The site on small, acid-soluble spore protein I, from the Terrabacteria group, posed a mixed chemical problem. Its helices presented hydrophobic side chains among aspartates, glutamates and small polar residues, so a binder had to cover greasy surface without stripping water from charges and leaving them unpaired.

Target sequence: MNIDIRQHIKNNFKNADTDEIKVSIESSISEHDEITLPGMGVFFEILWNYSDESSKEYILKTLKKGLDN

Starting binder, a 118-residue nanobody: QVQLQESGGGLVQAGGSLRLSCTTSGFTSIIDALSWFRQAPGEEREFVGRIVFIGDLTRYADSVKGRFTISRDNAKNTFYLQMNSLKTEDTAVYYCAAGRLFSDLQYWGQGTQVTVSS

All structures and outcomes were computed, and none was confirmed by experiment. Numbering runs sequentially along each chain, without an antibody scheme, and residues belong to the binder unless marked as the target's. A script made each mutant from the best design so far, called the reference.

## Mutant 1

Arg50Val + Leu101Ile + Phe102Tyr changed CDR2 and CDR3. Arg50 had formed a salt bridge with target Glu20 and a hydrogen bond to the target Asn12 backbone, and Leu101 had touched target Asn12 and Phe13. Phe102 had sat in a pocket of target Phe13, Ser24, Ile25, Ser28, Thr36, Gly39, Met40 and Phe43.

Benchmarked against the reference, the mutant ranked lower for predicted binding. It could not be placed reliably, though a lost charge pair and a hydroxyl in a largely nonpolar pocket were plausible costs.

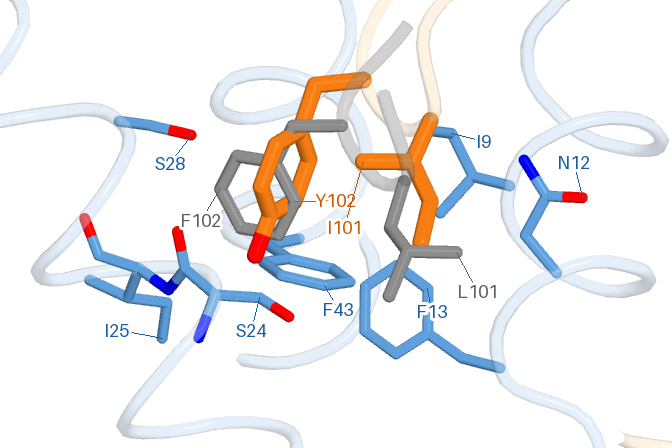
Phe102Tyr and Leu101Ile, old side chains gray and new ones orange, with target residues including Asn12, Phe13 and Phe43 in blue. Dashes in these pictures mark polar contacts in a single prediction; the description keeps to bonds found in a majority of the models.

## Mutant 2

Val52Lys + Phe102Ser replaced a CDR2 valine lying against target Glu20, along with the pocket phenylalanine. The binder carrying them was predicted to underperform the reference. Its position on the target was uncertain, but serine probably could not replace the ring's hydrophobic bulk.

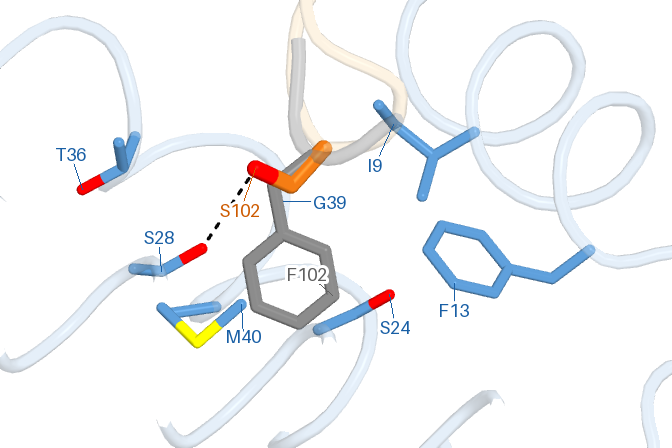
Phe102Ser with target Phe13, Ser28 and Met40.

## Mutant 3

Before Ile30Phe + Arg100Ser + Leu101Tyr, Ile30 in CDR1 had touched target Asp33 and Ile35, Arg100 had hydrogen-bonded to target Ser27 and Ser28, and Leu101 had rested on target Phe13. Assessed against the target, the mutant showed a computed loss in affinity. No dependable complex emerged to separate crowding by the new rings from loss of the arginine's bonds.

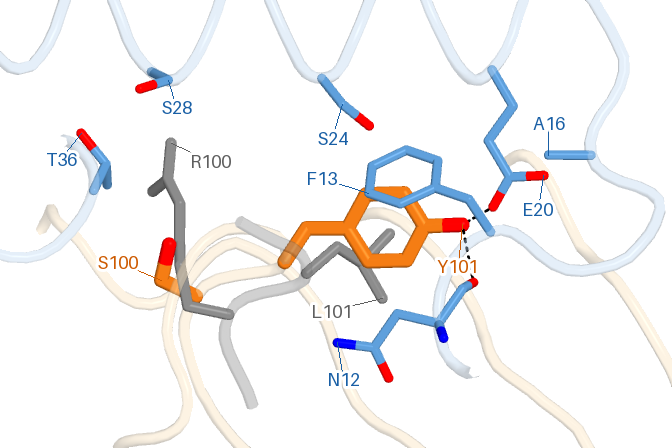
Leu101Tyr and Arg100Ser with target Asn12, Phe13 and Ser28.

## Mutant 4

Leu57Tyr + Arg100Lys altered a CDR2 leucine that had touched only target Asp19 and the arginine bonded to the target serines. The pair tended to improve predicted binding and became the reference.

Tyr57 spread across target Asp19, Glu20 and Val23, while Lys100 formed a salt bridge with target Glu31 and lay along target Ile35 and Thr36. Broader coverage, the new charge pair or both may have outweighed the contacts that Ile30 lost.

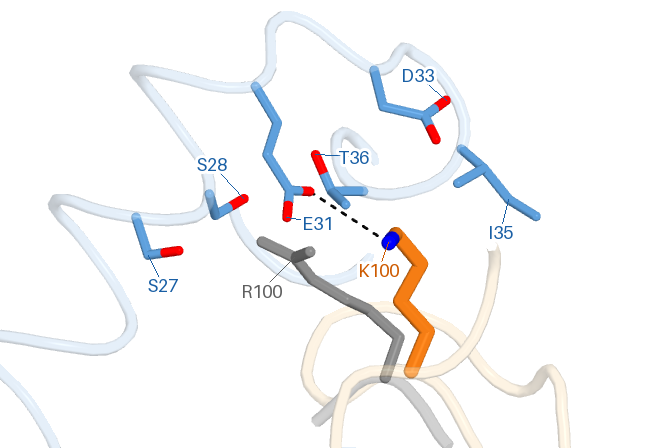
Arg100Lys with target Ser27, Ser28 and Glu31.

## Mutant 5

Lys100His + Phe102Ile exchanged the partner of target Glu31 and the ring in the pocket. This mutant was modelled to bind more loosely than the reference.

His100 hydrogen-bonded to target Ser28 but made no salt bridge. Ile102 stayed in the pocket, yet lost target Ser28, Thr36 and the backbone hydrogen bond with target Gly39, suggesting that shape mattered there as well as hydrophobicity.

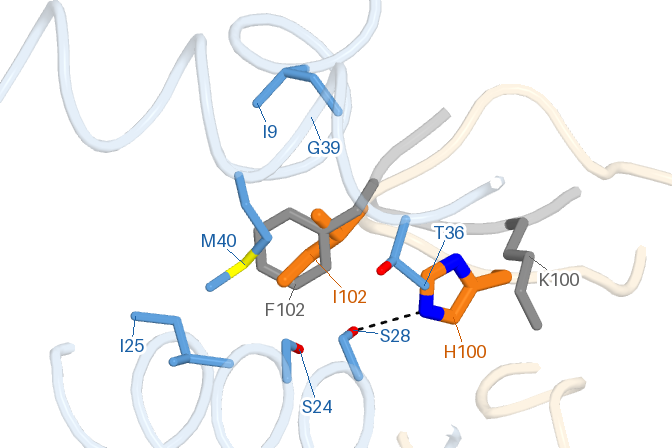
Phe102Ile and Lys100His with target Ser28, Thr36 and Gly39.

## Mutant 6

Tyr57Pro + Lys100Arg + Asp104Gly changed residues that had met target Asp19, Glu31 and His8, respectively. Swapping them in left a weaker predicted binder, with no trustworthy placement. Proline restricts a backbone and glycine loosens it, so either may have disturbed its loop.

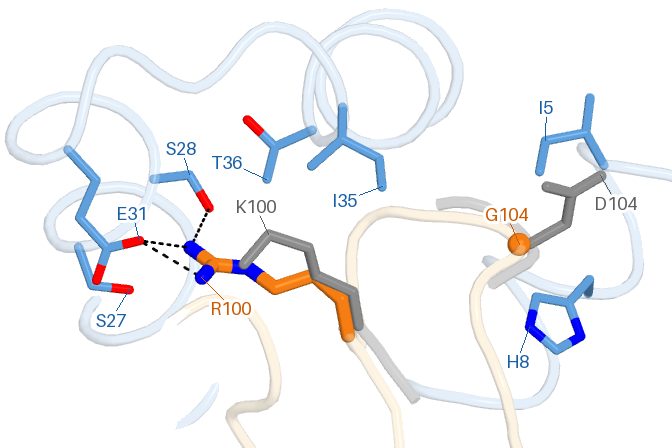
Lys100Arg and Asp104Gly with target Ile5, His8 and Glu31.

## Mutant 7

In Val52Thr + Gly99Ile + Gln106Glu, the old valine had touched target Glu20 and the glutamine target His8, while the CDR3 glycine had no lasting partner. Compared with the reference, the mutant ranked higher for predicted binding, and all three edits were carried forward.

Threonine, similar to valine in size, added a hydrogen bond to target Glu20. Ile99 reached target Asn12, and Glu106 stayed against target His8. The added contacts may have offset a new, unfavorable closeness between Asp32 and target Glu31.

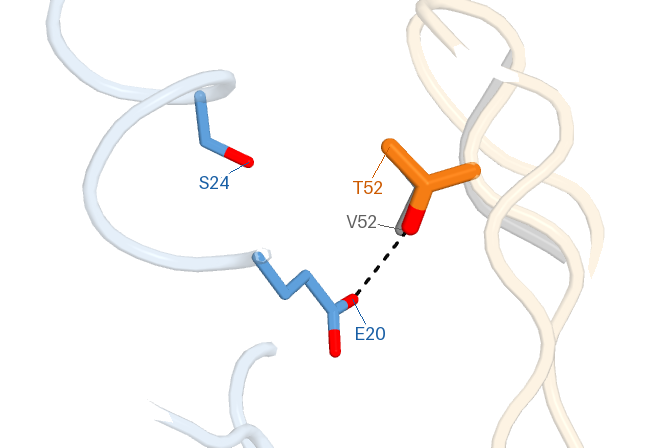
Val52Thr with target Glu20 and Ser24.

## Mutant 8

Arg59His + Ile99Gln + Leu101Gly removed a CDR2 arginine bonded to target Asp17 and the target Asn15 backbone, plus the aliphatic side chains against target Asn12. The resulting binder was predicted to underperform the reference by a wide margin. Its contacts could not be established, but histidine, shorter and mostly neutral, seemed a poor substitute for arginine, and glycine offered no side chain to cover target Phe13.

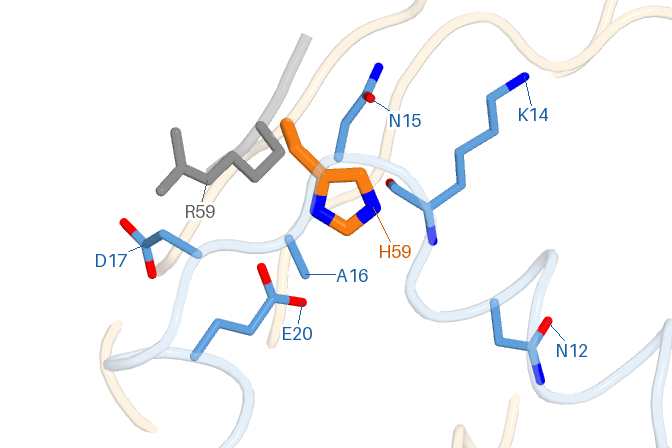
Arg59His with target Asn15, Asp17 and Glu20.

## Mutant 9

Tyr57Lys + Leu105Gln replaced the ring over target Asp19 and Glu20 and a CDR3 leucine against target Ile35. The computed result was a loss in affinity.

Lys57 touched target Glu20 without forming a salt bridge, and Gln105 remained beside target Ile35. Reduced coverage and a polar amide against a hydrocarbon side chain were both possible causes.

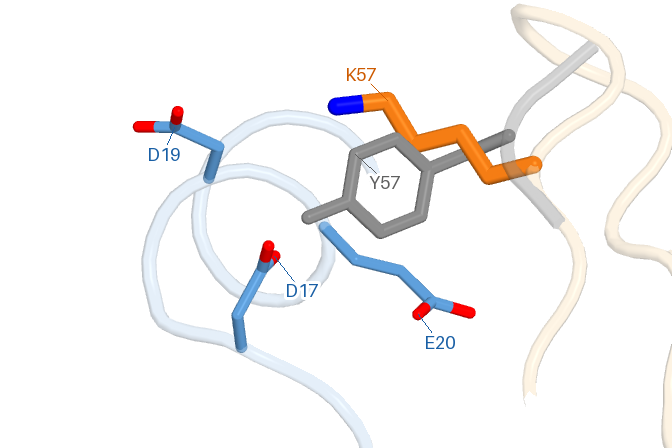
Tyr57Lys with target Asp17, Asp19 and Glu20.

## Mutant 10

Tyr57Gly + Arg59Gly + Glu106Arg changed the side chains facing target Asp17, Asp19 and Glu20, and the glutamate beside target His8. Together they tended to worsen predicted binding.

Arg106 gained hydrogen bonds to target His8 and Asn12, but the glycines only grazed the target, and Thr52 lost its bond to target Glu20. The losses in CDR2 apparently outweighed any gain in CDR3.

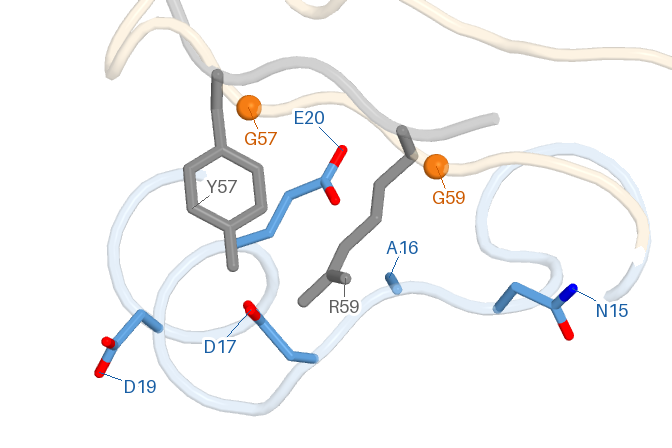
Arg59Gly and Tyr57Gly with target Asn15, Asp17, Asp19 and Glu20.

## Mutant 11

Arg50Thr + Arg59Thr + Ile99Thr replaced the arginines paired with target Glu20 and Asp17 and the isoleucine on target Asn12. The mutant was expected to bind far more loosely than the reference. Its binding geometry was unresolved, though short, neutral threonines would be unable to preserve either salt bridge.

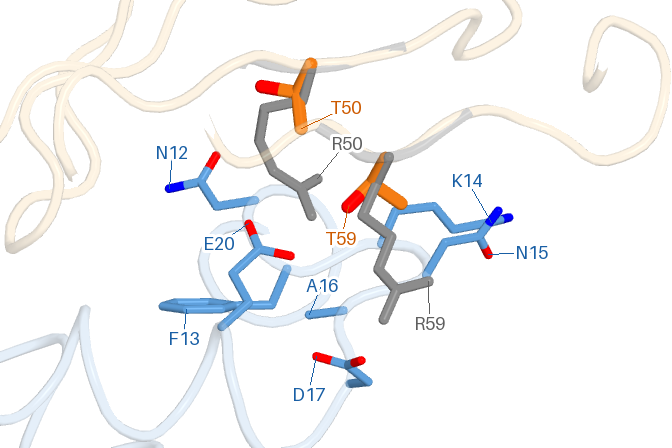
Arg50Thr and Arg59Thr, laid onto the earlier design's pose, with target Asn12, Asp17 and Glu20.

## Mutant 12

Before Ile30Arg + Tyr57Lys + Phe102Ser, Ile30 had just brushed target Asp33, Tyr57 had covered target Asp19 and Glu20, and Phe102 had occupied the pocket. The swaps left a far weaker predicted binder.

Arg30 formed a salt bridge with target Asp33, as did Lys57 with target Asp17 and Asp19. Ser102 kept the backbone bond with target Gly39 but no longer reached target Phe13, Ile25, Met40 or Phe43. The new charge pairs, which must compete with water, probably could not repay the lost hydrophobic burial.

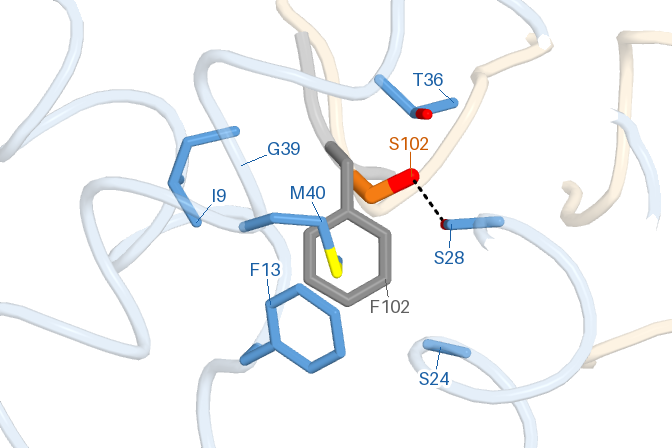
Phe102Ser with target Phe13, Ser28, Thr36 and Gly39.

## Mutant 13

Ile54Val + Leu101Ile + Phe102Leu altered hydrophobic residues on target Val23, against target Asn12 and Phe13, and in the pocket, respectively. Set against the reference, the mutant ranked lower for predicted binding.

Val54 still touched target Val23, while Ile101 kept its backbone bond to target Asn12 but no longer rested against it. Leu102 lost target Ser24, Ile25, Ser28 and the bond with target Gly39, pointing to a less complete fit of CDR3.

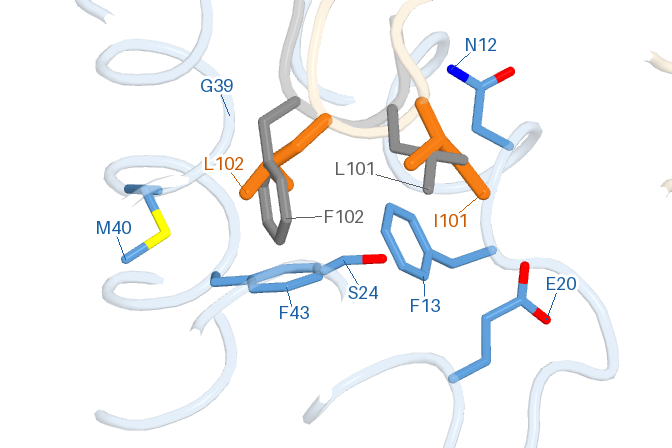
Phe102Leu and Leu101Ile with target Asn12, Phe13, Ser24 and Gly39.

## Mutant 14

Ile54Arg + Tyr57Val + Asp104Leu changed the isoleucine on target Val23, the tyrosine on target Asp19 and Glu20, and the aspartate on target Ile5 and His8. This binder fell far short of the reference in modelled binding.

Arg54 and Leu104 kept their predecessors' partners, but Val57 made no lasting contact. Arg59 also lost its bond to target Asn15, and Ile99 left target Asn12. Removal of the tyrosine seemed the likeliest cause.

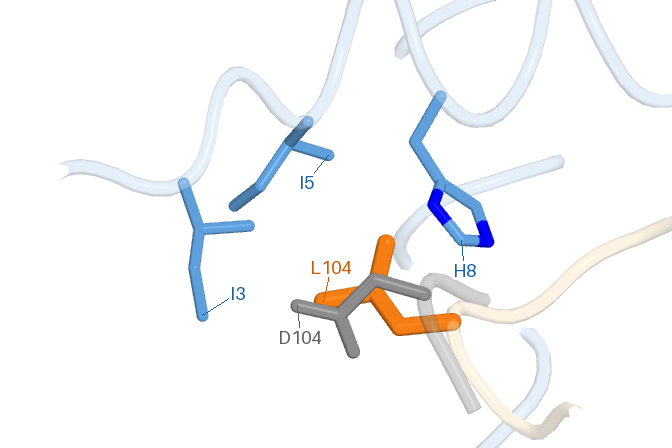
Asp104Leu with target Ile3, Ile5 and His8.

## Mutant 15

Tyr57His + Leu101Ser replaced the ring on target Asp19 and Glu20 and the leucine on target Asn12 and Phe13. Evaluated against the target, it gave a large loss in predicted affinity.

His57 merely skimmed target Val23. Ser101 retained the backbone bond to target Asn12 and contact with target Phe13, but Arg50 lost target Phe13 and Lys14. The smaller side chains may have both covered less surface and supported their neighbors less well.

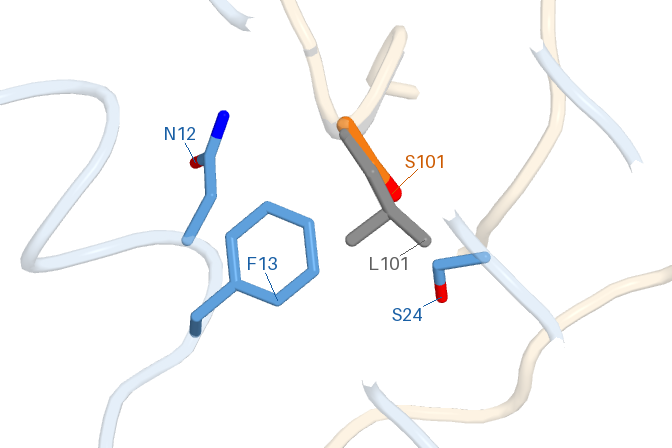
Leu101Ser with target Asn12, Phe13 and Ser24.

## Mutant 16

Tyr57Leu + Asp104Pro + Glu106Gln restored two starting residues and put proline in CDR3. Tyr57 had touched target Asp19 and Glu20, Asp104 target Ile5 and His8, and Glu106 target His8. The combination tended to worsen computed binding.

Leu57 retained only target Glu20 and Pro104 only target His8. Gln106 hydrogen-bonded to target Asn12, apparently too little to compensate for the thinner coverage.

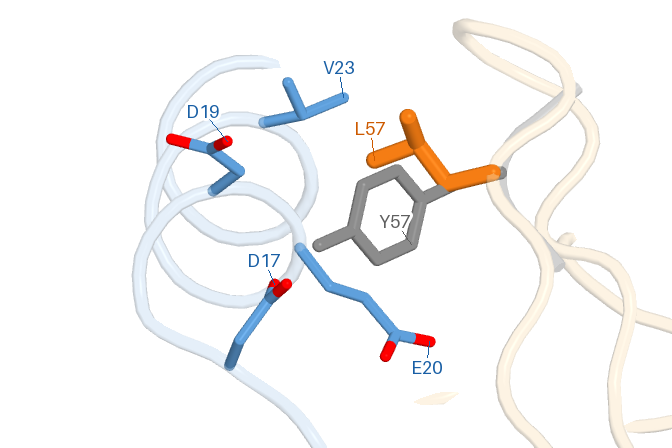
Tyr57Leu with target Asp19, Glu20 and Val23.

## Mutant 17

Ser29Tyr + Thr52Gln + Phe102Tyr changed a CDR1 serine in glancing contact with target Glu31, the threonine bonded to target Glu20, and the pocket ring. Introducing them left a much weaker predicted binder. As in mutant 1, which also carried Tyr102, no convincing complex formed. The pocket may have lacked room for a hydroxyl, though neither mutant isolated that edit.

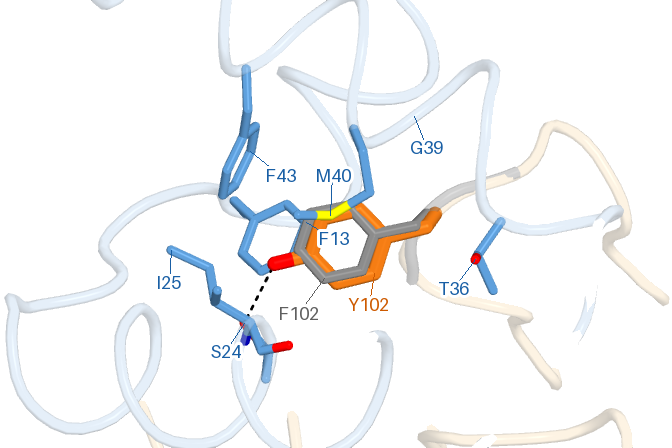
Phe102Tyr with target Phe13, Ile25, Met40 and Phe43.

## Mutant 18

In Ile31Met + Ile54Arg + Asp104Leu, Ile31 of CDR1 had lacked a stable partner, Ile54 had touched target Val23, and Asp104 had met target Ile5 and His8. Benchmarked against the reference, the mutant ranked higher for predicted binding and replaced it.

Met31 made no lasting contact, Arg54 grazed target Ser27 and Ser30, and Arg59 gained a bond to the target Lys14 backbone. Leu104 lay against target Ile5 and His8, where a nonpolar side chain plausibly cost less to bury than a carboxylate. Mutant 14 had shared Arg54 and Leu104, which strengthened the case against its Tyr57Val, although an indirect benefit from Met31 remained possible.

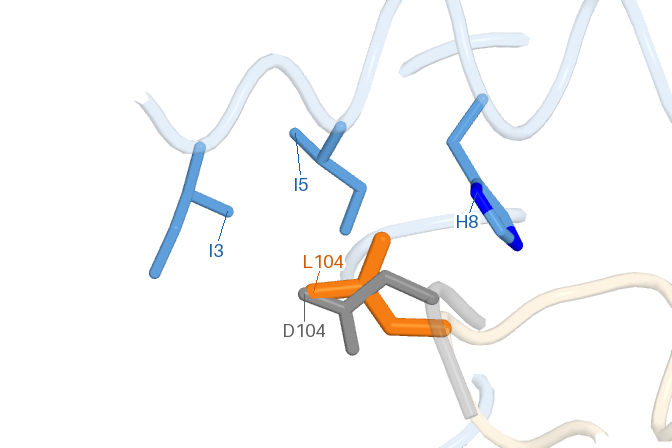
Asp104Leu beside target Ile3, Ile5 and His8.

## The resulting design

Mutant 18 was the best overall, ranking far above the start for predicted binding, with a moderately confident modelled interface. It carried Ile31Met + Val52Thr + Ile54Arg + Leu57Tyr + Gly99Ile + Arg100Lys + Asp104Leu + Gln106Glu.

Final sequence: QVQLQESGGGLVQAGGSLRLSCTTSGFTSIMDALSWFRQAPGEEREFVGRITFRGDYTRYADSVKGRFTISRDNAKNTFYLQMNSLKTEDTAVYYCAAIKLFSLLEYWGQGTQVTVSS

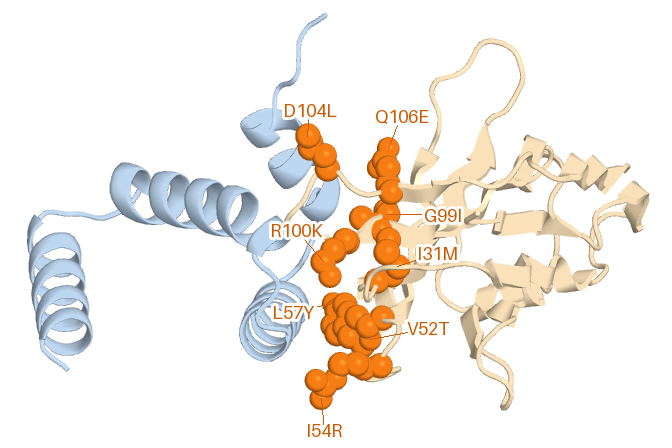
The whole final complex, target pale blue and binder pale orange, with side chains that differ from the start as orange spheres.

Because edits always came in groups, preferences at single positions remained inferences. The predictions favored a hydrophobic CDR3 anchor, with Phe102 in the pocket around target Phe13, Ile25, Met40 and Phe43, and Leu101 against target Asn12 and Phe13. More tentatively, they favored Lys100 near target Glu31 and Asp33, and Leu104 on target Ile5 and His8.

In CDR2 they favored long, positive side chains, Arg50 and Arg59, able to reach both the target's carboxylates and its backbone. Beside these, they preferred the broad ring of Tyr57, which covered target Asp19 and Glu20 and in the final design hydrogen-bonded to target Asp17.

The predictions argued against smaller or hydroxyl-bearing residues at binder position 102, and against replacing Leu101, Tyr57, Arg50 or Arg59. Extra salt bridges or hydrogen bonds elsewhere did not rescue predicted binding when these side chains were given up.